The target was a lipocalin-like domain-containing protein from Chryseobacterium.

Target sequence: MNYVKTLSVVALFLGISQINAQKKTDTKKTEPKKEAVKQKPADNPTKCTNIKEGTFLRINYPKNLWYMTIKDNVQTEYYNDGKEYVKSSLVFLDDCNYKAVVIDVKGNDRIKVDDVFTNKVIATRDSYIKIQSQIAGDKYDFILVKVK

Starting minibinder: MTEEEAIAEGKKRLKERYPELFPNIEDIEVYVFFHFDNDVAVLGYNKKTGNAVLTALLYDEEDKKFLDFDDEFEEVYEVSPEKVEKLKKYAEQ

Modelled complex:
Amino acid sequence: MNYVKTLSVVALFLGISQINAQKKTDTKKTEPKKEAVKQKPADNPTKCTNIKEGTFLRINYPKNLWYMTIKDNVQTEYYNDGKEYVKSSLVFLDDCNYKAVVIDVKGNDRIKVDDVFTNKVIATRDSYIKIQSQIAGDKYDFILVKVK
Amino acid sequence: MTEEEAIAEGKKRLKERYPELFPNIEDIEVYVFFHFDNDVAVLGYNKKTGNAVLTALLYDEEDKKFLDFDDEFEEVYEVSPEKVEKLKKYAEQ
């Protein structure tokens, strides 16, 4: 059984291979963290409109690997030093729930025009936006940083 | 923060949080990518096994301390071997 281990719904949506994330502690956050500075809690209510327009990075990705823009309900994911992209038209069902319909692709042969991703903003904190994306029943979470 | 400080903290956190991938600090190489003054993306690489991850560090300029992510906004990704050299090249720009 061949899995494309470096691909996920994020890769399908964002046009890049997703590496599976795992927390590698012996127990969930049970070890004391000396000198750690606690971050403030997530926004309440969630600031879902932060996704509607701007420039976004993944917090753990260099910009050369991937970044995204949204303007006028058009989402463009840029990768490979901006040489490749996936462009989607966005349809917002409400402030927190939207569909991305692929309208143009350069350099990716796994994502096709008319592919549809269902996205939900599930949490925010300041410039950080956590999104759950779904295609073909598979759900994945990822974190964006809004830089503009 | 300095690049040297980010590298040192990156090694420490990779060993502490992902000991199955990074059991020995001597084998850890860290490459940093600055997004903001306070946030940096980190490539961690185990030169003995080839294991690699992308993660991030947050830094509080007022307190001069690295911050911890809460559970909700923490991400780490394993990196395939063919992408490691491309990512190292990005860090050398």

All structures and binding effects described here were computed, and none was measured.

## Mutant 1: Y90L

The predicted consequence of Y90L for complex formation was a loss. Tyr90, in the binder's second helix, had rested against target Asn64, Leu65 and Asp81 and hydrogen-bonded to Asp81. Leucine kept only Asn64 and Leu65, suggesting that the larger aromatic side chain covered this patch better. The starting design remained the reference.

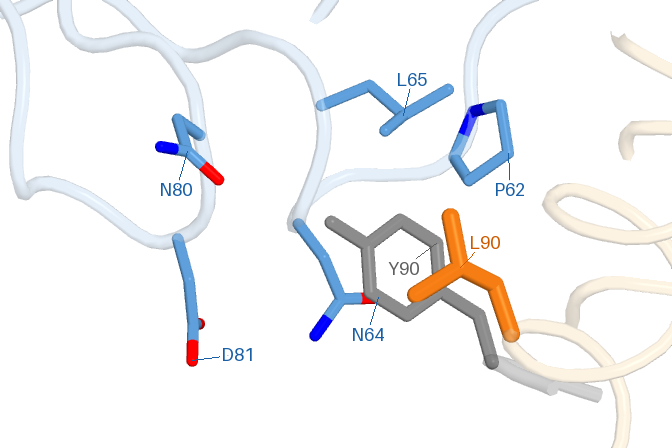
Y90L near target Asn64, Leu65 and Asp81, with the old side chain gray, the new one orange and target residues blue. Only one of the repeated predictions is pictured each time, with dashes for its possible hydrogen bonds; the description keeps to bonds found in a majority of the models.

## Mutant 2: L54E/F69I/L87F

Following L54E/F69I/L87F, the binder was predicted to bind far more weakly. Binder Leu87 had packed against target Pro62 and Leu65, Leu54 had grazed the same patch, and Phe69 had made little contact. The mutant could not be placed reliably. A charge or extra bulk beside that largely nonpolar patch may have hurt, but no single substitution could be blamed.

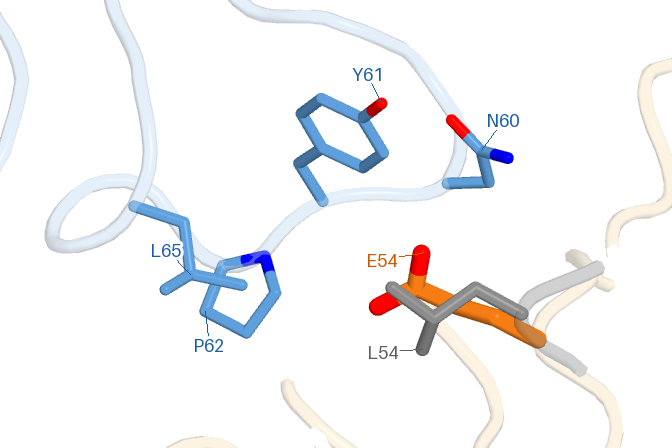
L54E with target Asn60, Tyr61, Pro62 and Leu65.

## Mutant 3: H35E/F73E/V76T

H35E/F73E/V76T sharply lowered predicted affinity and left no trustworthy model of the complex. Phe73, in a binder loop, had nestled among target Ala123, Thr124, Arg125, Tyr128 and Ile143. Binder His35 had touched target Leu57 and hydrogen-bonded to the Ile59 backbone, while binder Val76 was peripheral. Replacing a well-packed ring with a carboxylate was a plausible cause, though it was not tested alone.

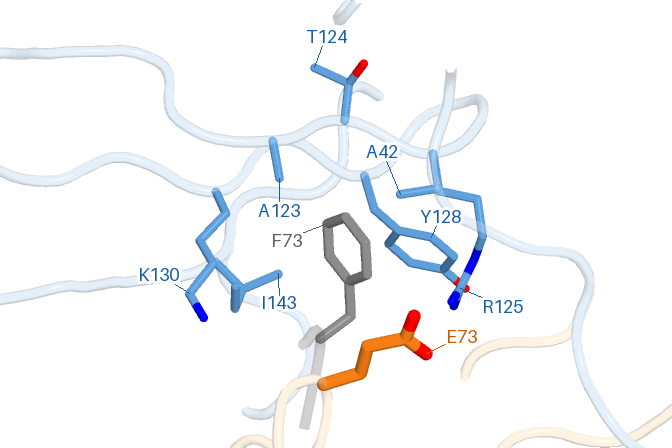
F73E, laid onto the reference pose, with target Ala123, Arg125, Tyr128 and Ile143.

## Mutant 4: D39L

With the reference as the baseline, D39L raised predicted affinity. Asp39, on the binder's second strand, had hydrogen-bonded to target Tyr128, whereas leucine leaned on target Ile59. Hydrophobic packing probably suited this spot better, although the binder also shifted, bringing its Phe34 onto target Leu57 and its Val76 onto target Ile19. This mutant became the reference.

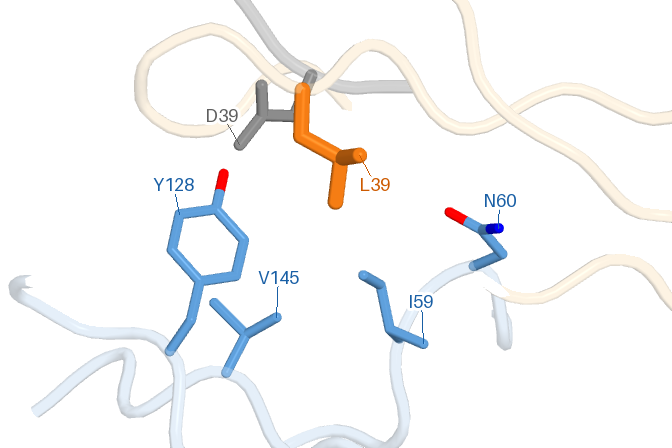
D39L with target Ile59, Tyr128 and Val145.

## Mutant 5: E75Y

For E75Y, the computed result was a large loss of binding. Glu75, on the binder's fifth strand, had formed a salt bridge with target Arg58, packed against Ile59, Phe142 and Ile143, and hydrogen-bonded to Asn60 and the Ile143 backbone. Tyrosine gave no dependable pose, perhaps because its rigid ring was too bulky for the site.

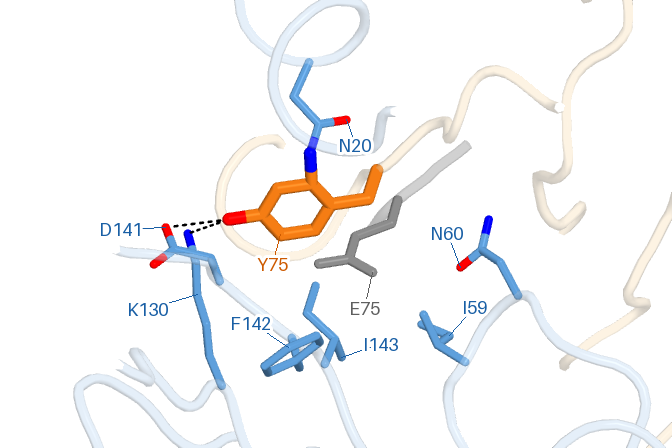
E75Y with target Ile59, Asn60, Phe142 and Ile143.

## Mutant 6: A41G

After A41G, the modelled binding was weaker. Ala41, on the binder's second strand, had sat against target Asn60, and glycine made no lasting contact. Removing the methyl group probably cost that packing and may also have loosened the strand.

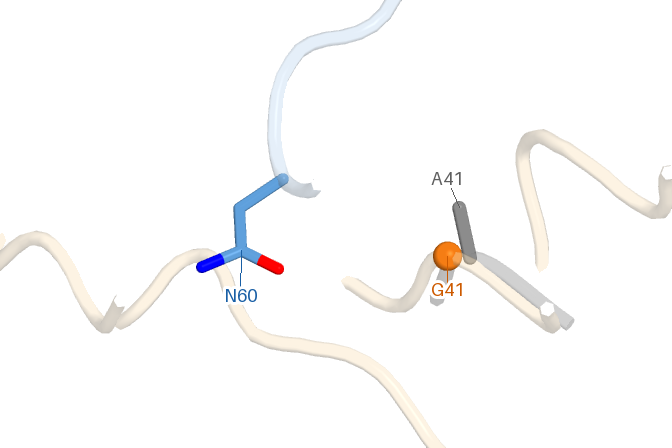
A41G beside target Asn60.

## Mutant 7: D68S

D68S left predicted affinity about unchanged. Asp68, in a binder loop, had only brushed target Lys34 and Ala36. Serine made a backbone-to-backbone hydrogen bond with target Val37, and some packing appeared elsewhere, but binder Leu87 lost target Leu65. These changes may have cancelled out, and the substitution was not kept.

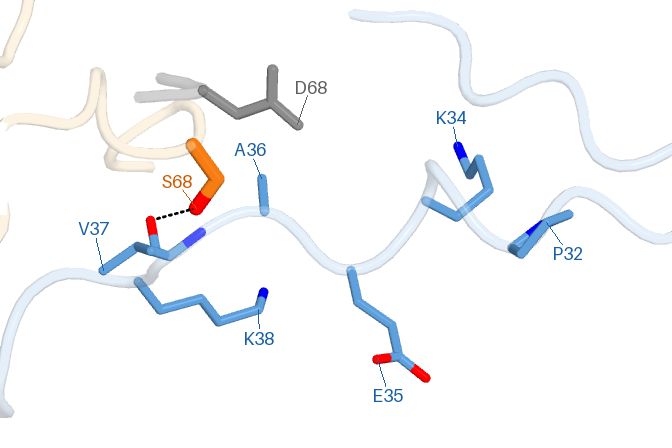
D68S with target Lys34, Ala36 and Val37.

## Mutant 8: E75D

Relative to the reference, E75D increased the expected affinity. Aspartate retained the salt bridge to target Arg58 and the packing against Ile59 and Ile143. It gave up Phe142 and the hydrogen bonds to Asn60 and Ile143, packing against Asn60 instead. The binder moved, and its His35 reached target Leu57 and the backbones of Arg58 and Ile59. The gain may have come from this reseating more than from any one bond. E75D joined D39L in the reference.

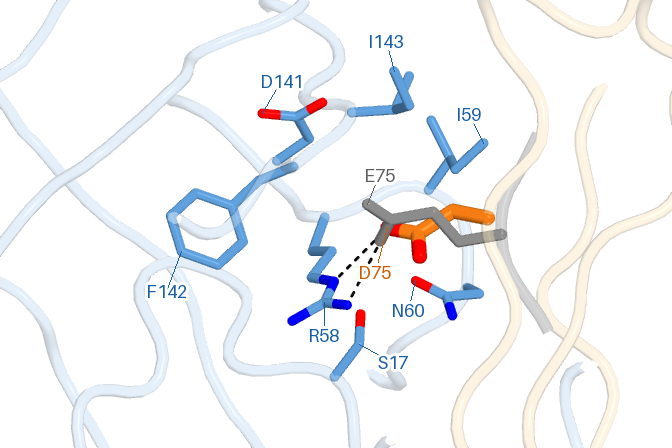
E75D with target Arg58, Ile59, Asn60 and Ile143.

## Mutant 9: L39M/L67S/F73V

The predicted effect of L39M/L67S/F73V on complex formation was a severe loss, with no convincing pose. Binder Leu39 had contacted target Ile59, Tyr128 and Val145, while binder Leu67 had scarcely reached target Gln39. Valine at 73 probably could not cover the surface around target Tyr128 and Ile143 as phenylalanine had, but its effect could not be separated from the others.

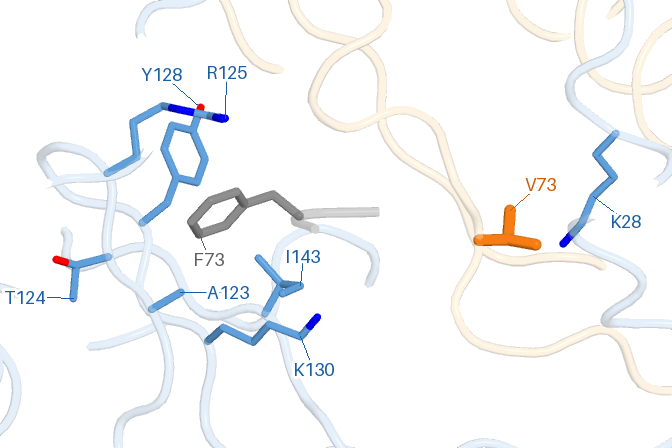
F73V, laid onto the reference pose, with target Ala123, Arg125, Tyr128 and Ile143.

## Mutant 10: T55Q

Following T55Q, the binder was expected to hold the target much more weakly. Both residues, on the binder's third strand, only skimmed target Asn60, so local contacts did not explain the drop. The pose changed, and binder His35 lost its hydrogen bonds to the target backbone. Beta-branched threonine may have been supporting the binder's own sheet.

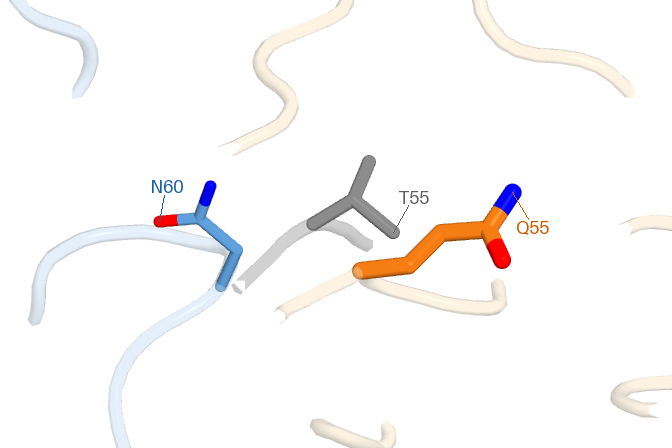
T55Q beside target Asn60.

## Mutant 11: E72L

E72L kept computed affinity roughly where it was. Both residues at this binder loop position touched target Ala123 and hydrogen-bonded through their backbone to target Lys130, interactions that need no carboxylate. The binder shifted and its His35 again lost its hydrogen bonds, so those alone were a poor guide to the outcome. The reference retained Glu72.

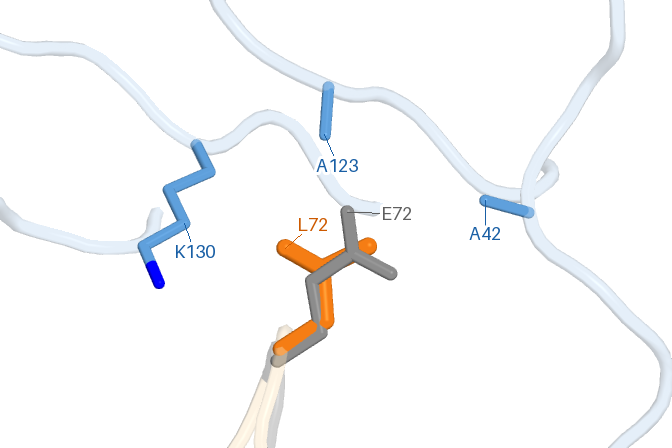
E72L with target Ala42, Ala123 and Lys130.

## Mutant 12: D71S

Against the reference, D71S lowered predicted affinity. Asp71, in the same binder loop, had lain just within reach of target Lys29, while serine had no consistent partner and the pose moved. A loose electrostatic attraction may have been lost, although so faint a contact was thin evidence.

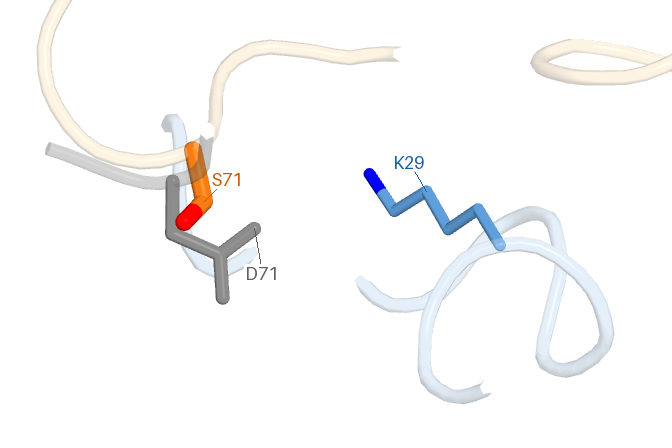
D71S near target Lys29.

## Mutant 13: L21S

For L21S, the modelled consequence was a loss of binding. Leu21, in a binder loop, had made no stable contact with the target, whereas serine hydrogen-bonded to target Lys24 in an altered pose. The new bond did not account for the result, and leucine may have mattered within the binder's own fold.

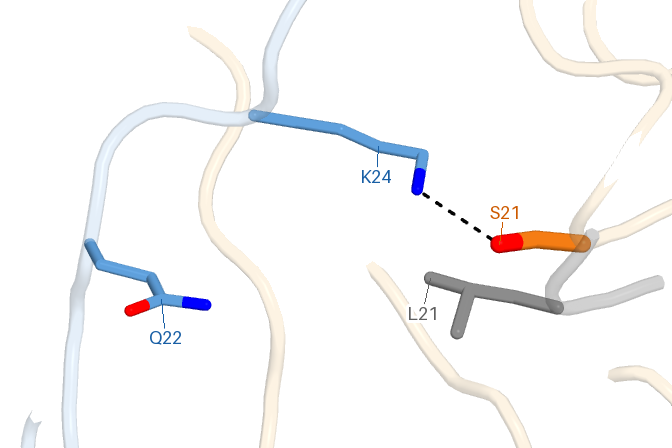
L21S with target Gln22 and Lys24.

## Mutant 14: Y90L

With Y90L added to the D39L/E75D reference, binding was predicted to be far weaker. Binder Tyr90 had covered target Asn64 and Leu65, and leucine reached only Asn64. Here the tyrosine had no hydrogen bond to target Asp81 to lose, which pointed to ring packing as its likelier contribution in both backgrounds.

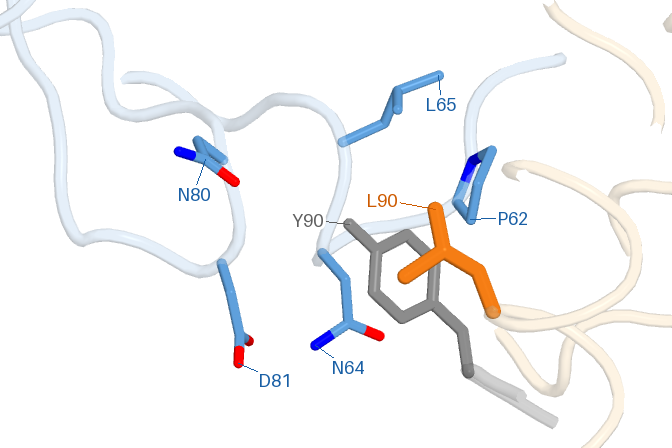
Y90L with target Pro62, Asn64, Leu65 and Asp81.

## Mutant 15: F36P/E74D/Y77V

F36P/E74D/Y77V raised predicted affinity. On the binder's first strand, Pro36 kept target Val147 but lost Val145. On the fifth, Asp74 gave up the glutamate's salt bridge to target Lys29. Binder Tyr77 had packed against target Ile16, Ser17 and Tyr61, whereas valine only grazed Ile19, Arg58, Asn60 and Tyr61.

These thinner contacts did not explain the gain. Smaller side chains may have allowed the accompanying shift, which brought binder Phe69 against target Tyr128. All three substitutions entered the reference, with none individually credited.

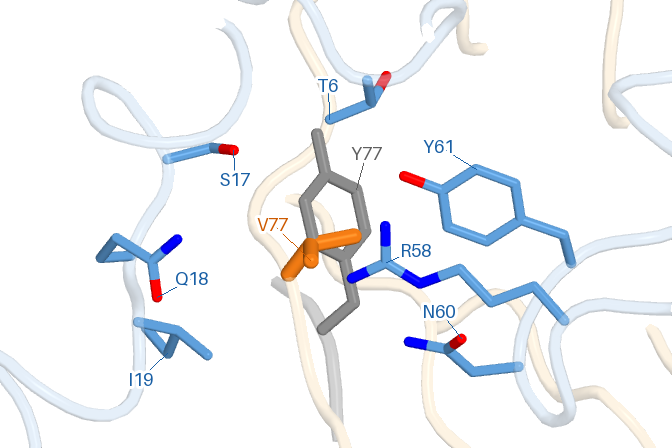
Y77V with target Ser17, Ile19, Arg58, Asn60 and Tyr61.

## Mutant 16: D75Q

Compared with the new reference, D75Q held predicted affinity near baseline. Glutamine lost the salt bridge to target Arg58 and the contact with Ile59, but kept Asn60 and Ile143, added Phe142 and hydrogen-bonded to the Asp141 backbone. Neutral contacts could apparently stand in for the charge pair. Asp75 was retained.

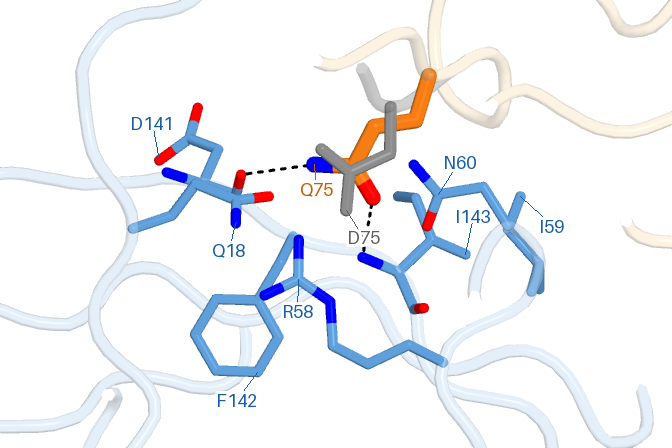
D75Q with target Arg58, Asn60, Asp141, Phe142 and Ile143.

## The final design

The best design carried F36P/D39L/E74D/E75D/Y77V and was predicted to bind far better than the start, with a confidently modelled interface.

Final sequence: MTEEEAIAEGKKRLKERYPELFPNIEDIEVYVFFHPDNLVAVLGYNKKTGNAVLTALLYDEEDKKFLDFDDEFDDVVEVSPEKVEKLKKYAEQ

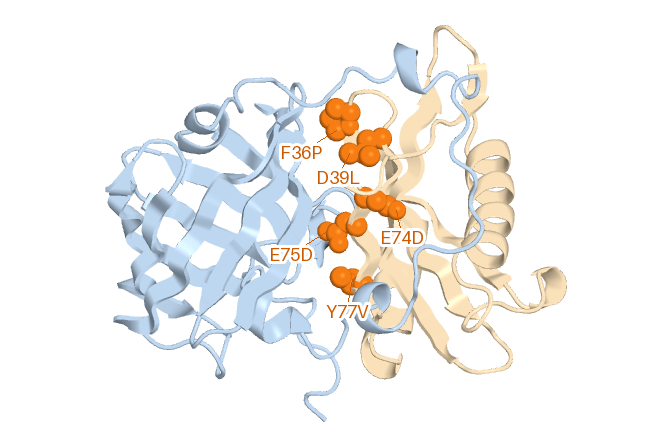
The final complex, with the target pale blue, the binder pale orange and the side chains that differ from the start as orange spheres.

## What the predictions favored

The predictions favored a hydrophobic side chain at binder position 39, against target Ile59 and Val145, alanine at 41 against target Asn60, and tyrosine at 90 over target Asn64 and Leu65. Position 75, between target Arg58 and Ile143, suited a modestly sized polar residue: aspartate outranked glutamate, and glutamine later matched aspartate. Binder Phe73, beside target Tyr128 and Ile143, and binder Leu87, on target Leu65, looked worth preserving, though both were changed only in combinations. Smaller residues at 36, 74 and 77 were favored as a set.

The substitutions to avoid in the binder were tyrosine at 75, glycine at 41 and leucine at 90, along with T55Q, D71S and L21S, which lowered predicted affinity even though the original residues made little or no contact with the target.